Side-chain changes in a minibinder for a Geoglobus metal-binding protein

The starting design was a 63-residue minibinder modelled against a metal-binding protein from Geoglobus, with its second strand laid alongside a strand of the target.

Target, possibly one domain of the protein: MDLVELIAEMAERKGIRVDSISVIEKIKTDSRTRWKCKFGCMYYGKRYSCPPEVPENFTEFIGSYRKAVVITYSFRDYMEDKKRMQELLPELESRLLEKYPLAFALFPGGCDLCDECSYEKTGECVKKERVRPSVSSMGIIVSQFGIRIGDSRSVAVILLD

Starting binder: MLRKIFAIPDPGTVTIQFLYEDEEPSPELRRRFRESYERMSPAERAELEALARRLDPDAVVLV

The two are predicted to dock like this:
């Protein structure tokens, strides 16, 4: 099944309105995003998907991949659509593992899979196998994908190979 | 739901852009698509059209 077709079909089943699907050979990273995480994000230290839990070697990690797919989606309700996308991404990653054994998804923003986050409450995430690092925690500035302030659009990434 | 699908190949990148209902592409999107479409081989153009029809039988590839 074609990569674009698979993503579009699975997203539709989750009620996600896909804006664009881009296959990219290189993603630019910038370590300054980690400063915005520490000093500007309510999820810092409170989500398994976010620093400091996410390792600091993201430049090396992202740079080890030569191919990725970037999914932008439009949302009508920010939190509802974010959660739908975060539920979709582990399923998409799993479907891609046969062709891309090292496929690895990145979440749009910090994890909101649970109504009450166990990592924040107890220090232990109960959904570690489904949680993925946020796009920004990996040094990725979403403006490189054409997202503008006020667009009602968000970005997810799947690193392929 | 009616979708219009654009393929935009840039160096090192291929983007499929989705438009819904009566959305109109911006002049910039039209220009980028035209430039990319002109660089495509006949086989690439056929694959794009086949993809569009698999996604939505009423989808249009704008040129």
């Amino acid at each position: 099944m074609d990569l674009v077709e698979l993503i579009a079909e699975m997203a539709e089943r989750k009620g996600i309105r896909v804006d664009s699907i881009s296959v990219i050979e290189k993603i630019k990273t910038d370590s300054r995003t980690r400063w915005k995480c520490k000093f500007g994000c309510m999820y810092y230290g409170k989500r398994y998907s976010c620093p400091p839990e996410v390792p600091e070697n993201f430049t090396e990690f992202i740079g080890s991949y030569r191919k990725a797919v970037v999914i932008t989606y439009s949302f009508r309700d920010y939190m509802e659509d974010k959660k739908r996308m975060q539920e979709l991404l582990p399923e998409l990653e799993s479907r891609l593992l046969e062709k891309y054994p090292l496929a690895f998804a990145l979440f749009p923003g910090g994890c909101d899979l649970c109504d009450e986050c166990s990592y924040e409450k107890t220090g232990e995430c109960v959904k570690k196998e489904r949680v993925r690092p946020s796009v920004s925690s990996m040094g990725i500035i979403v403006s490189q994908f054409g997202i503008r302030i006020g667009d009602s659009r968000s970005v997810a990434v799947i690193l392929l190979d | 739901m009616l979708r219009k699908i654009f393929a935009i190949p840039d160096p090192g990148t291929v983007t499929i852009q989705f438009l819904y209902e009566d959305e109109e592409p911006s002049p910039e999107l039209r220009r980028r698509f035209r430039e990319s479409y002109e660089r495509m081989s006949p086989a690439e153009r056929a694959e794009l059209e086949a993809l569009a029809r698999r996604l939505d039988p009423d989808a249009v590839v704008l040129v």

Backbone hydrogen bonds joined binder G12, V14, I16 and F18 to target E25, V23, I21 and D19, respectively. Binder T13 and T15 rested against target I24 and S22, while the binder's second helix met a target helix at E5. All structures and effects described here were computed, not measured. Each variant was compared with its parent, the best design up to that point.

1. Q17Y replaced a glutamine in the binder's second strand that hydrogen-bonded to target D19 and its backbone. The mutation was predicted to boost binding, and this variant became the parent. The tyrosine gave up those bonds and lay against target S20, suggesting that a broad ring covering the strand was worth more than exposed polar contacts.

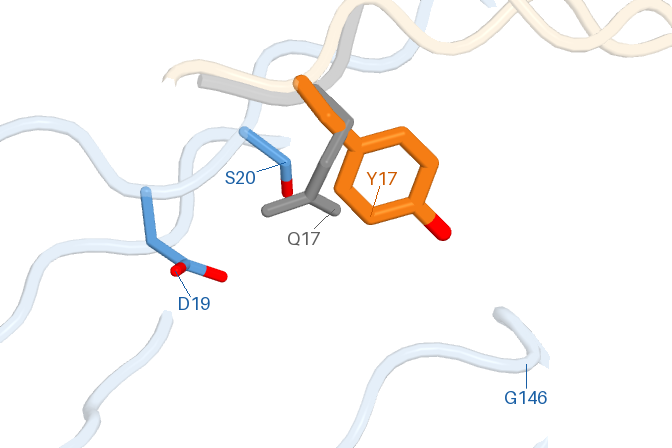
Q17Y near target D19, S20 and G146, with the old side chain gray, the new one orange and target residues blue. Throughout, dashed lines are the polar contacts of just the one model drawn; the text goes by what most predictions agree on, which may be fewer bonds.

2. Y17S exchanged the ring lying against target S20 for a small polar group. Predicted affinity decreased. Serine only grazed target D19 and S20, probably being too short to cover that surface, and a new contact between binder L51 and target M1 did not compensate.

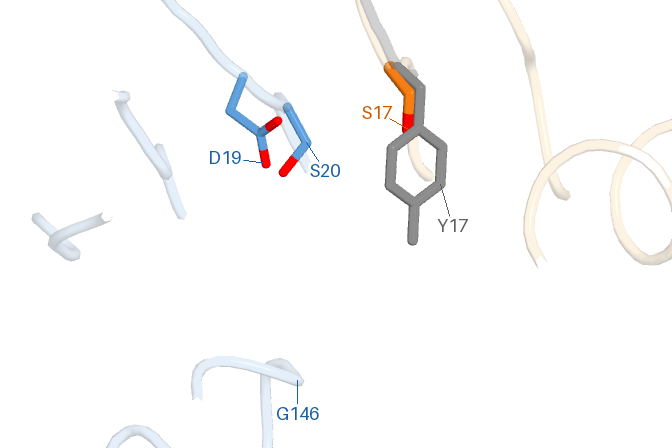
Y17S beside target D19, S20 and G146.

3. Y17W/E23D/R54L altered the ring on target S20 and the binder's salt bridges to target R17 (from E23) and E5 (from R54). The variant was expected to be a much weaker binder, and no reliable binding arrangement emerged. Leucine cannot form a salt bridge, but the larger ring or shorter acid could also have been responsible.

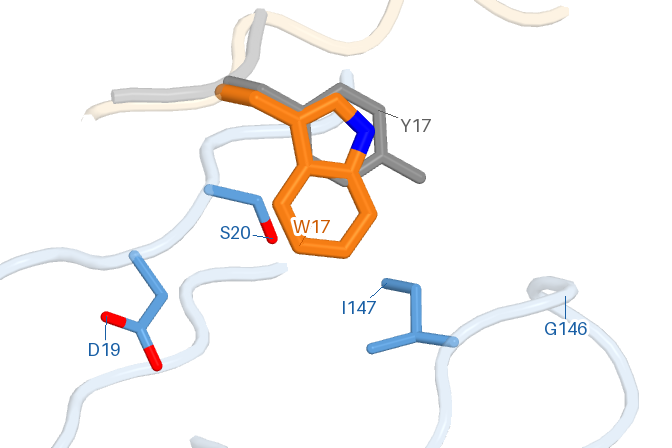
Y17W with target D19, S20, G146 and I147.

4. Y20F removed the hydroxyl from a binder tyrosine that leaned on target R17 and hydrogen-bonded to the backbone of target V18. This was predicted to destabilize the complex severely, leaving its geometry uncertain. Since the ring was retained, the hydroxyl's bond probably helped secure this end of the strand.

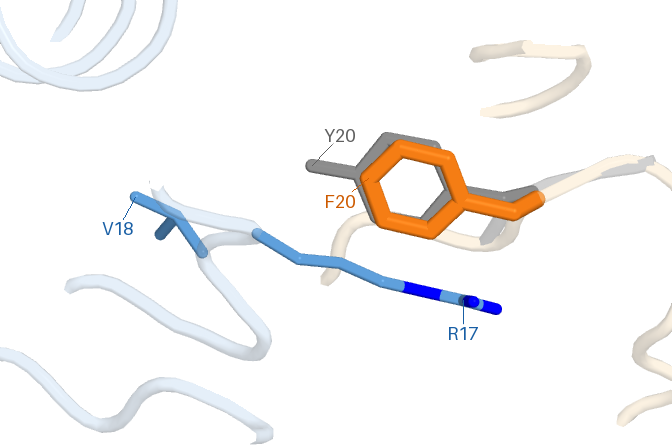
Y20F next to target R17 and V18.

5. Y20A removed both the ring touching target R17 and the hydroxyl bonded to target V18. The mutation was predicted to diminish binding. Alanine scarcely reached target R17, and binder F18 lost touch with target A8, although binder E23 gained a salt bridge to target R153. The result again suggested a useful tyrosine, but the contacts did not clearly explain why alanine cost less than phenylalanine.

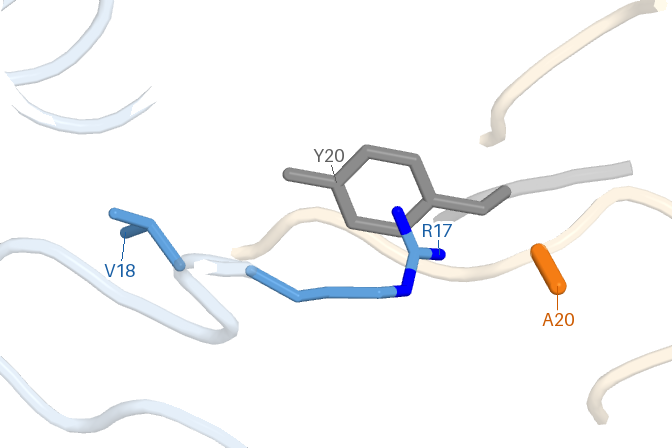
Y20A next to target R17 and V18.

6. R3A/D58G changed residues in the binder's first strand and last loop, neither in steady contact with the target. Predicted affinity increased, and both mutations were carried forward. The new residues also stayed clear of the target. Elsewhere, binder L29 met target R148, while binder E23 lost its bridge to target R17 and binder L55 left target E5. The binder may have settled differently, though neither mutation could be credited separately.

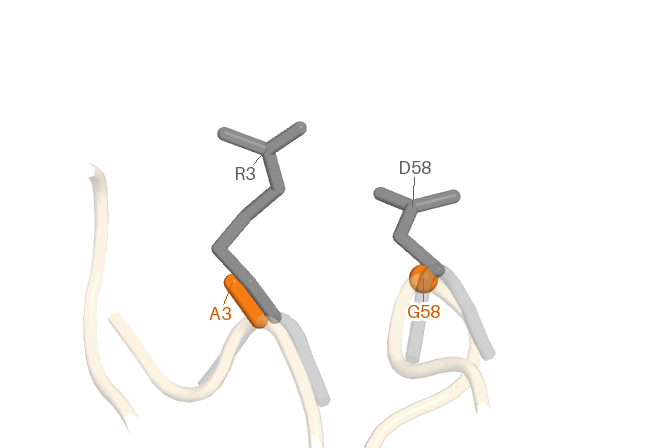
R3A and D58G, with no target residue near enough to draw.

7. F18L shrank a binder side chain that touched target A8, V18, D19 and I21. The variant was expected to be a weaker binder. Leucine kept the backbone bond to target D19, but its side chain reached only V18. Binder Y20 also lost its packing against target V18, while binder L51 gained contact with target V4. In this parent, leucine apparently filled the largely nonpolar patch less well.

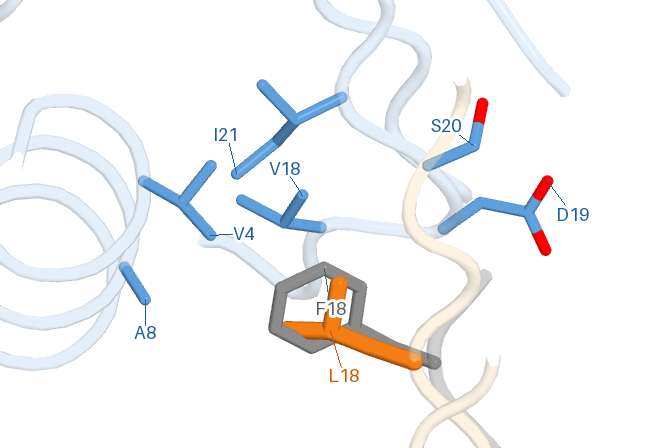
F18L among target V4, A8, V18, D19, S20 and I21.

8. D56S removed a charge from a binder loop position with no lasting target contact. It was predicted to destabilize the complex. Serine made no contact either, and binder D22 and E23 gained salt bridges to target R17, so the contacts did not account for the loss.

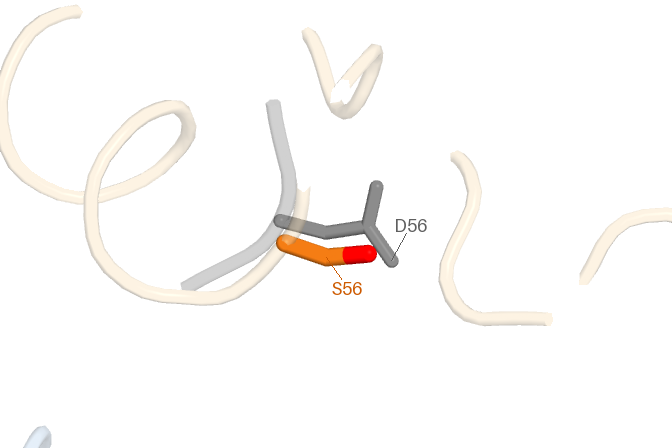
D56S, with no target residue close enough to show.

9. P9K/F18L/S26T combined mutations at two binder positions away from the interface with replacement of the ring touching target A8, V18, D19 and I21. The combination was predicted to boost binding and became the parent. L18 kept only its backbone bond, and binder K9 and T26 made no steady contacts. Binder L51 and L55 now met target V4 and E5, while binder Y20 lost its packing against target V18. Because F18L alone had been unfavorable, the gain presumably depended on one or both accompanying mutations.

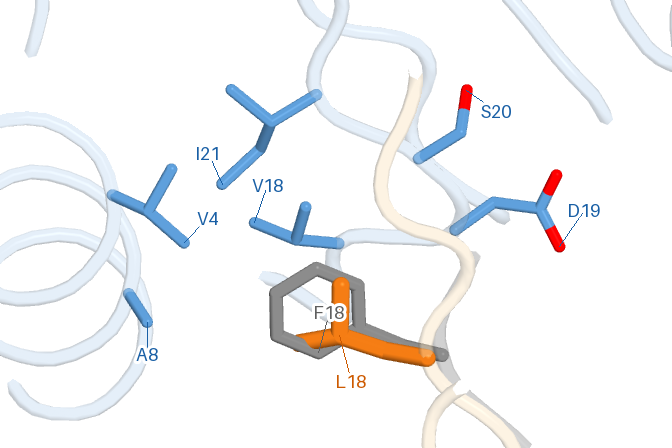
F18L with target V4, A8, V18, D19, S20 and I21.

10. E23S/L51M/L55E changed a binder acid lying near target D19 and the helix leucines touching target V4 and E5. Predicted affinity decreased sharply, and the binder could not be placed with confidence. A glutamate facing target E5 could have been repelled, although its effect was not isolated.

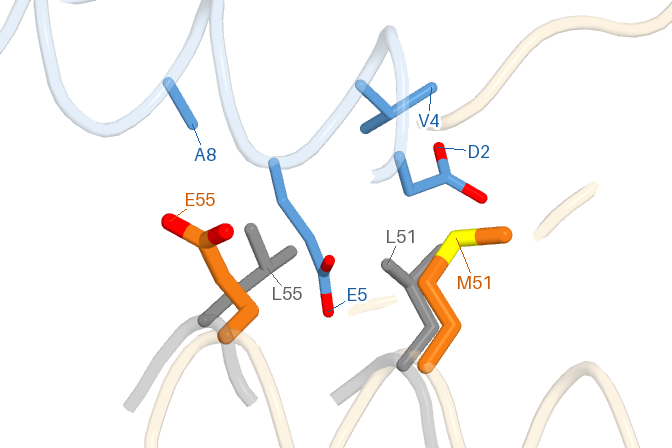
L55E and L51M opposite target D2, V4, E5 and A8.

11. K4Y replaced a lysine in the binder's first strand that had no steady target contact. The mutation was predicted to diminish binding. Tyrosine also stayed off the target, leaving no direct explanation at the interface.

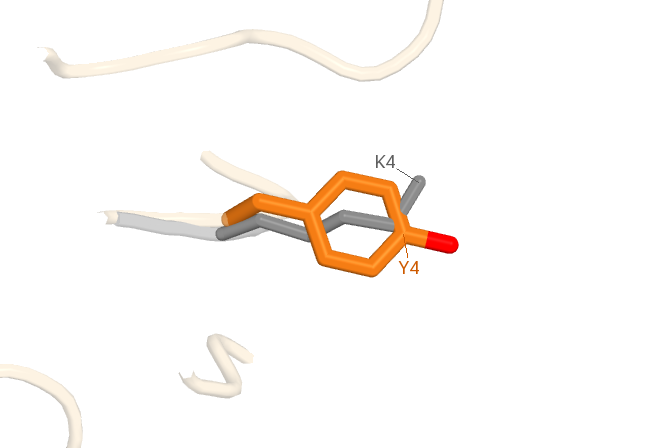
K4Y, with no target residue within drawing range.

12. Y17R/Y20W/E23W replaced binder Y17, which by now touched target S20 and bonded to the backbone of R148; binder Y20, which engaged target R17 and V18; and the acid near target D19. A much weaker binder was expected. The new arginine bridged to target D19 and still touched S20, but lost the R148 bond and approached the positive target R153. Binder W20 preserved the tyrosine's contacts, and W23 made none. Repulsion or added bulk may have outweighed the new salt bridge.

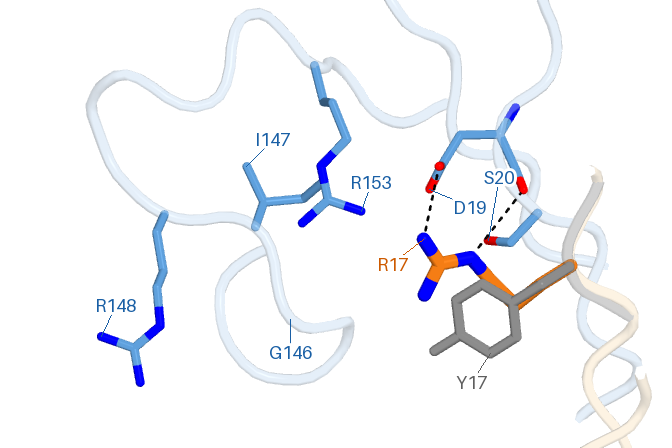
Y17R among target D19, S20, G146, I147, R148 and R153.

13. E24Q/R32N/L55I altered a binder glutamate that brushed target R148, an arginine bonded to the backbone of target G146, and the leucine against target E5. The set was predicted to destabilize the complex greatly. Binder Q24 remained marginal, N32 lost the bond, and I55 touched target A8 instead. The shorter reach of asparagine and the branching of isoleucine, which suits helices less well, were both plausible causes.

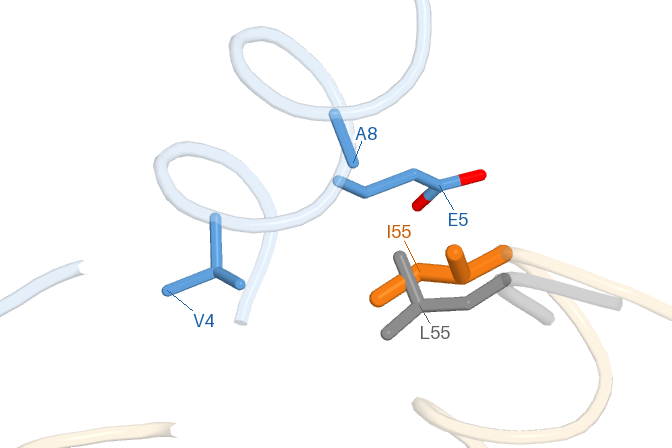
L55I facing target V4, E5 and A8.

14. L18Y/R54W put large aromatics in place of the binder leucine backbone-bonded to target D19 and the arginine paired with target E5. Predicted affinity fell steeply, with no dependable model of the complex. Loss of the salt bridge, or a hydroxyl pushed into a nonpolar patch, might have been responsible.

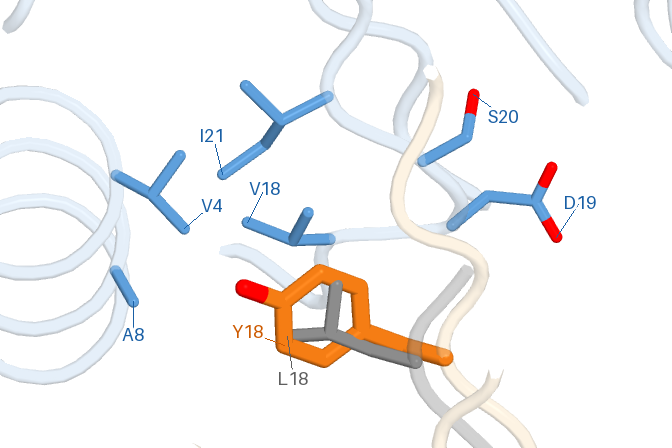
L18Y amid target V4, A8, V18, D19, S20 and I21.

15. E21Q neutralized a binder loop residue that had no persistent target contact. Predicted binding was essentially unchanged, and the parent was retained. Glutamine likewise made no contact, suggesting that this charge mattered little.

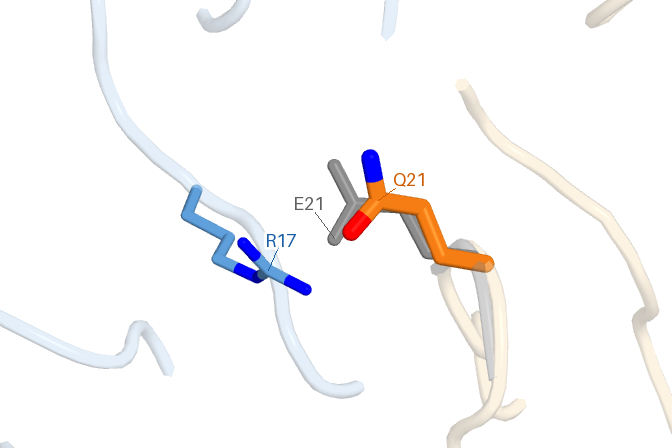
E21Q in the vicinity of target R17.

16. G12R added a long side chain to the binder loop residue whose backbone bonded to target E25. It was predicted to diminish binding. Arginine kept that bond and lay against target E25 without forming a salt bridge. Glycine may better accommodate the backbone shape needed at the entrance to the strand.

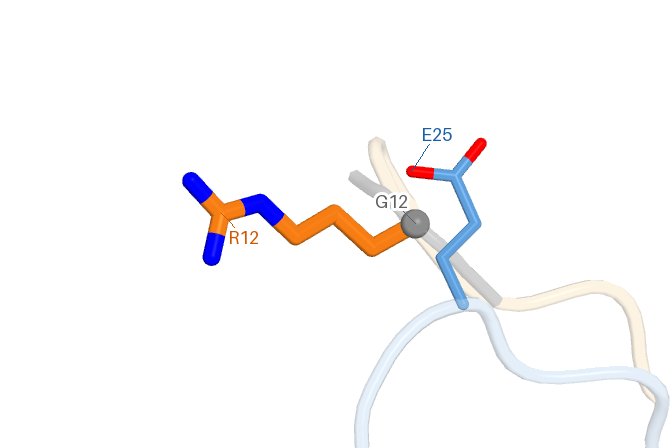
G12R beside target E25.

17. V14F/Y20R/R54F changed the binder valine backbone-bonded to target V23, the tyrosine engaging target R17 and V18, and the arginine paired with target E5. The variant was expected to bind far more weakly. F14 kept its backbone bond, but R20 lost the V18 bond and placed a positive charge beside target R17. F54 touched target E5 without a salt bridge, and binder L51 replaced L55 against that residue. Poorer charge matching probably contributed.

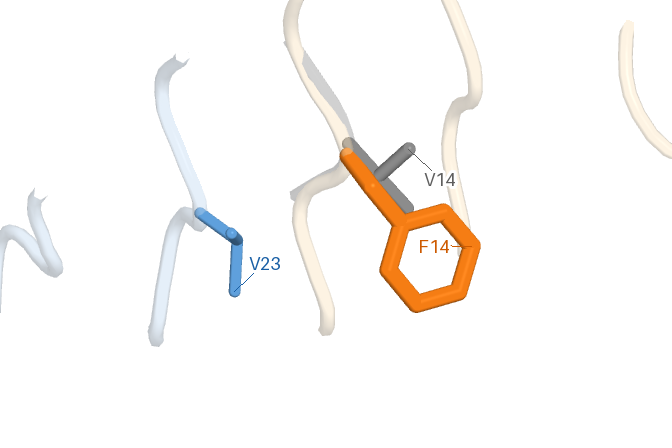
V14F alongside target V23.

18. L18F/E21M/R32L altered the binder leucine backbone-bonded to target D19, a loop glutamate off the interface, and the arginine bonded to target G146. Predicted affinity decreased. The restored ring regained target A8, V18, D19 and I21, but M21 and L32 made no steady contacts, and binder L55 left target E5. Losing the G146 bond may have outweighed the recovered packing, though the mutations were not separated.

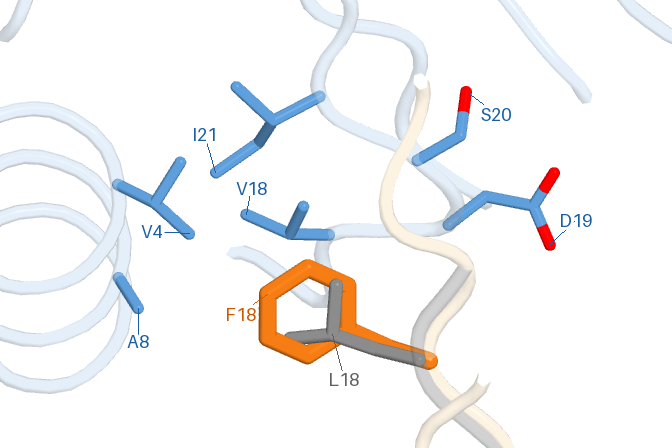
L18F surrounded by target V4, A8, V18, D19, S20 and I21.

19. G12R/Y20R replaced the binder glycine bonded to target E25 and the tyrosine engaging target R17 and V18. The pair was predicted to destabilize the complex. Binder R12 behaved as before, while R20 again lost the V18 bond and sat against the like-charged target R17. G12R had been unfavorable alone, so any further cost of Y20R remained uncertain.

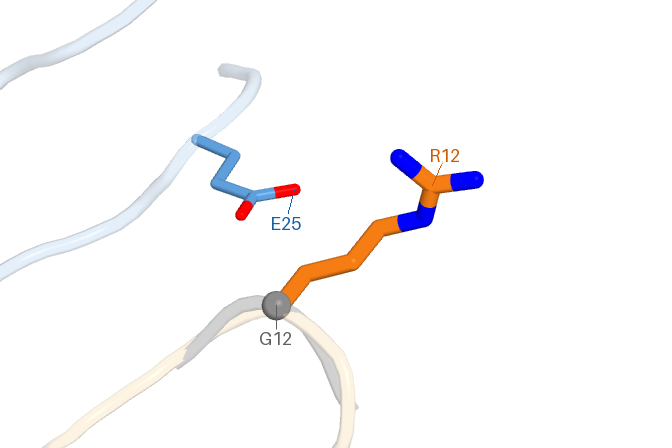
G12R adjacent to target E25.

The best design overall was variant 9, which carried R3A/P9K/Q17Y/F18L/S26T/D58G. It had a confidently modelled interface and was expected to be a much stronger binder than the starting design.

Final binder: MLAKIFAIKDPGTVTIYLLYEDEEPTPELRRRFRESYERMSPAERAELEALARRLDPGAVVLV

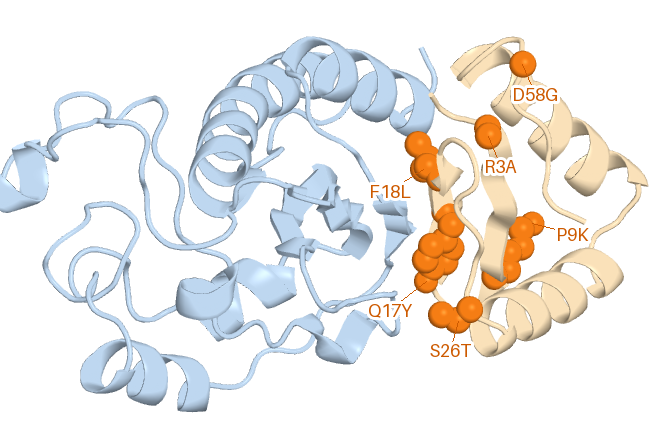
The final complex, with the target pale blue, the binder pale orange and side chains that differ from the start as orange spheres.

For this target, the predictions favored a strand paired by its backbone with target D19 through E25, with glycine preferred to arginine at binder position 12. Tyrosine suited position 17, where it covered target S20, and position 20, where it lay against target R17 and bonded to the V18 backbone. Position 18 took a hydrophobic side chain: phenylalanine was preferred in a direct comparison, although leucine served in the best combination.

Evidence for the binder's helices was less direct, coming from combined mutations. It favored arginine at 54 to pair with target E5, arginine at 32 to reach the target G146 backbone, and leucines at 51 and 55 against target V4 and E5. The predictions argued against shrinking either tyrosine or removing the Y20 hydroxyl and, more tentatively, against placing like charges beside target E5, R17 or R153. Added salt bridges did not ensure higher predicted affinity, and positions away from the interface could not be assumed neutral.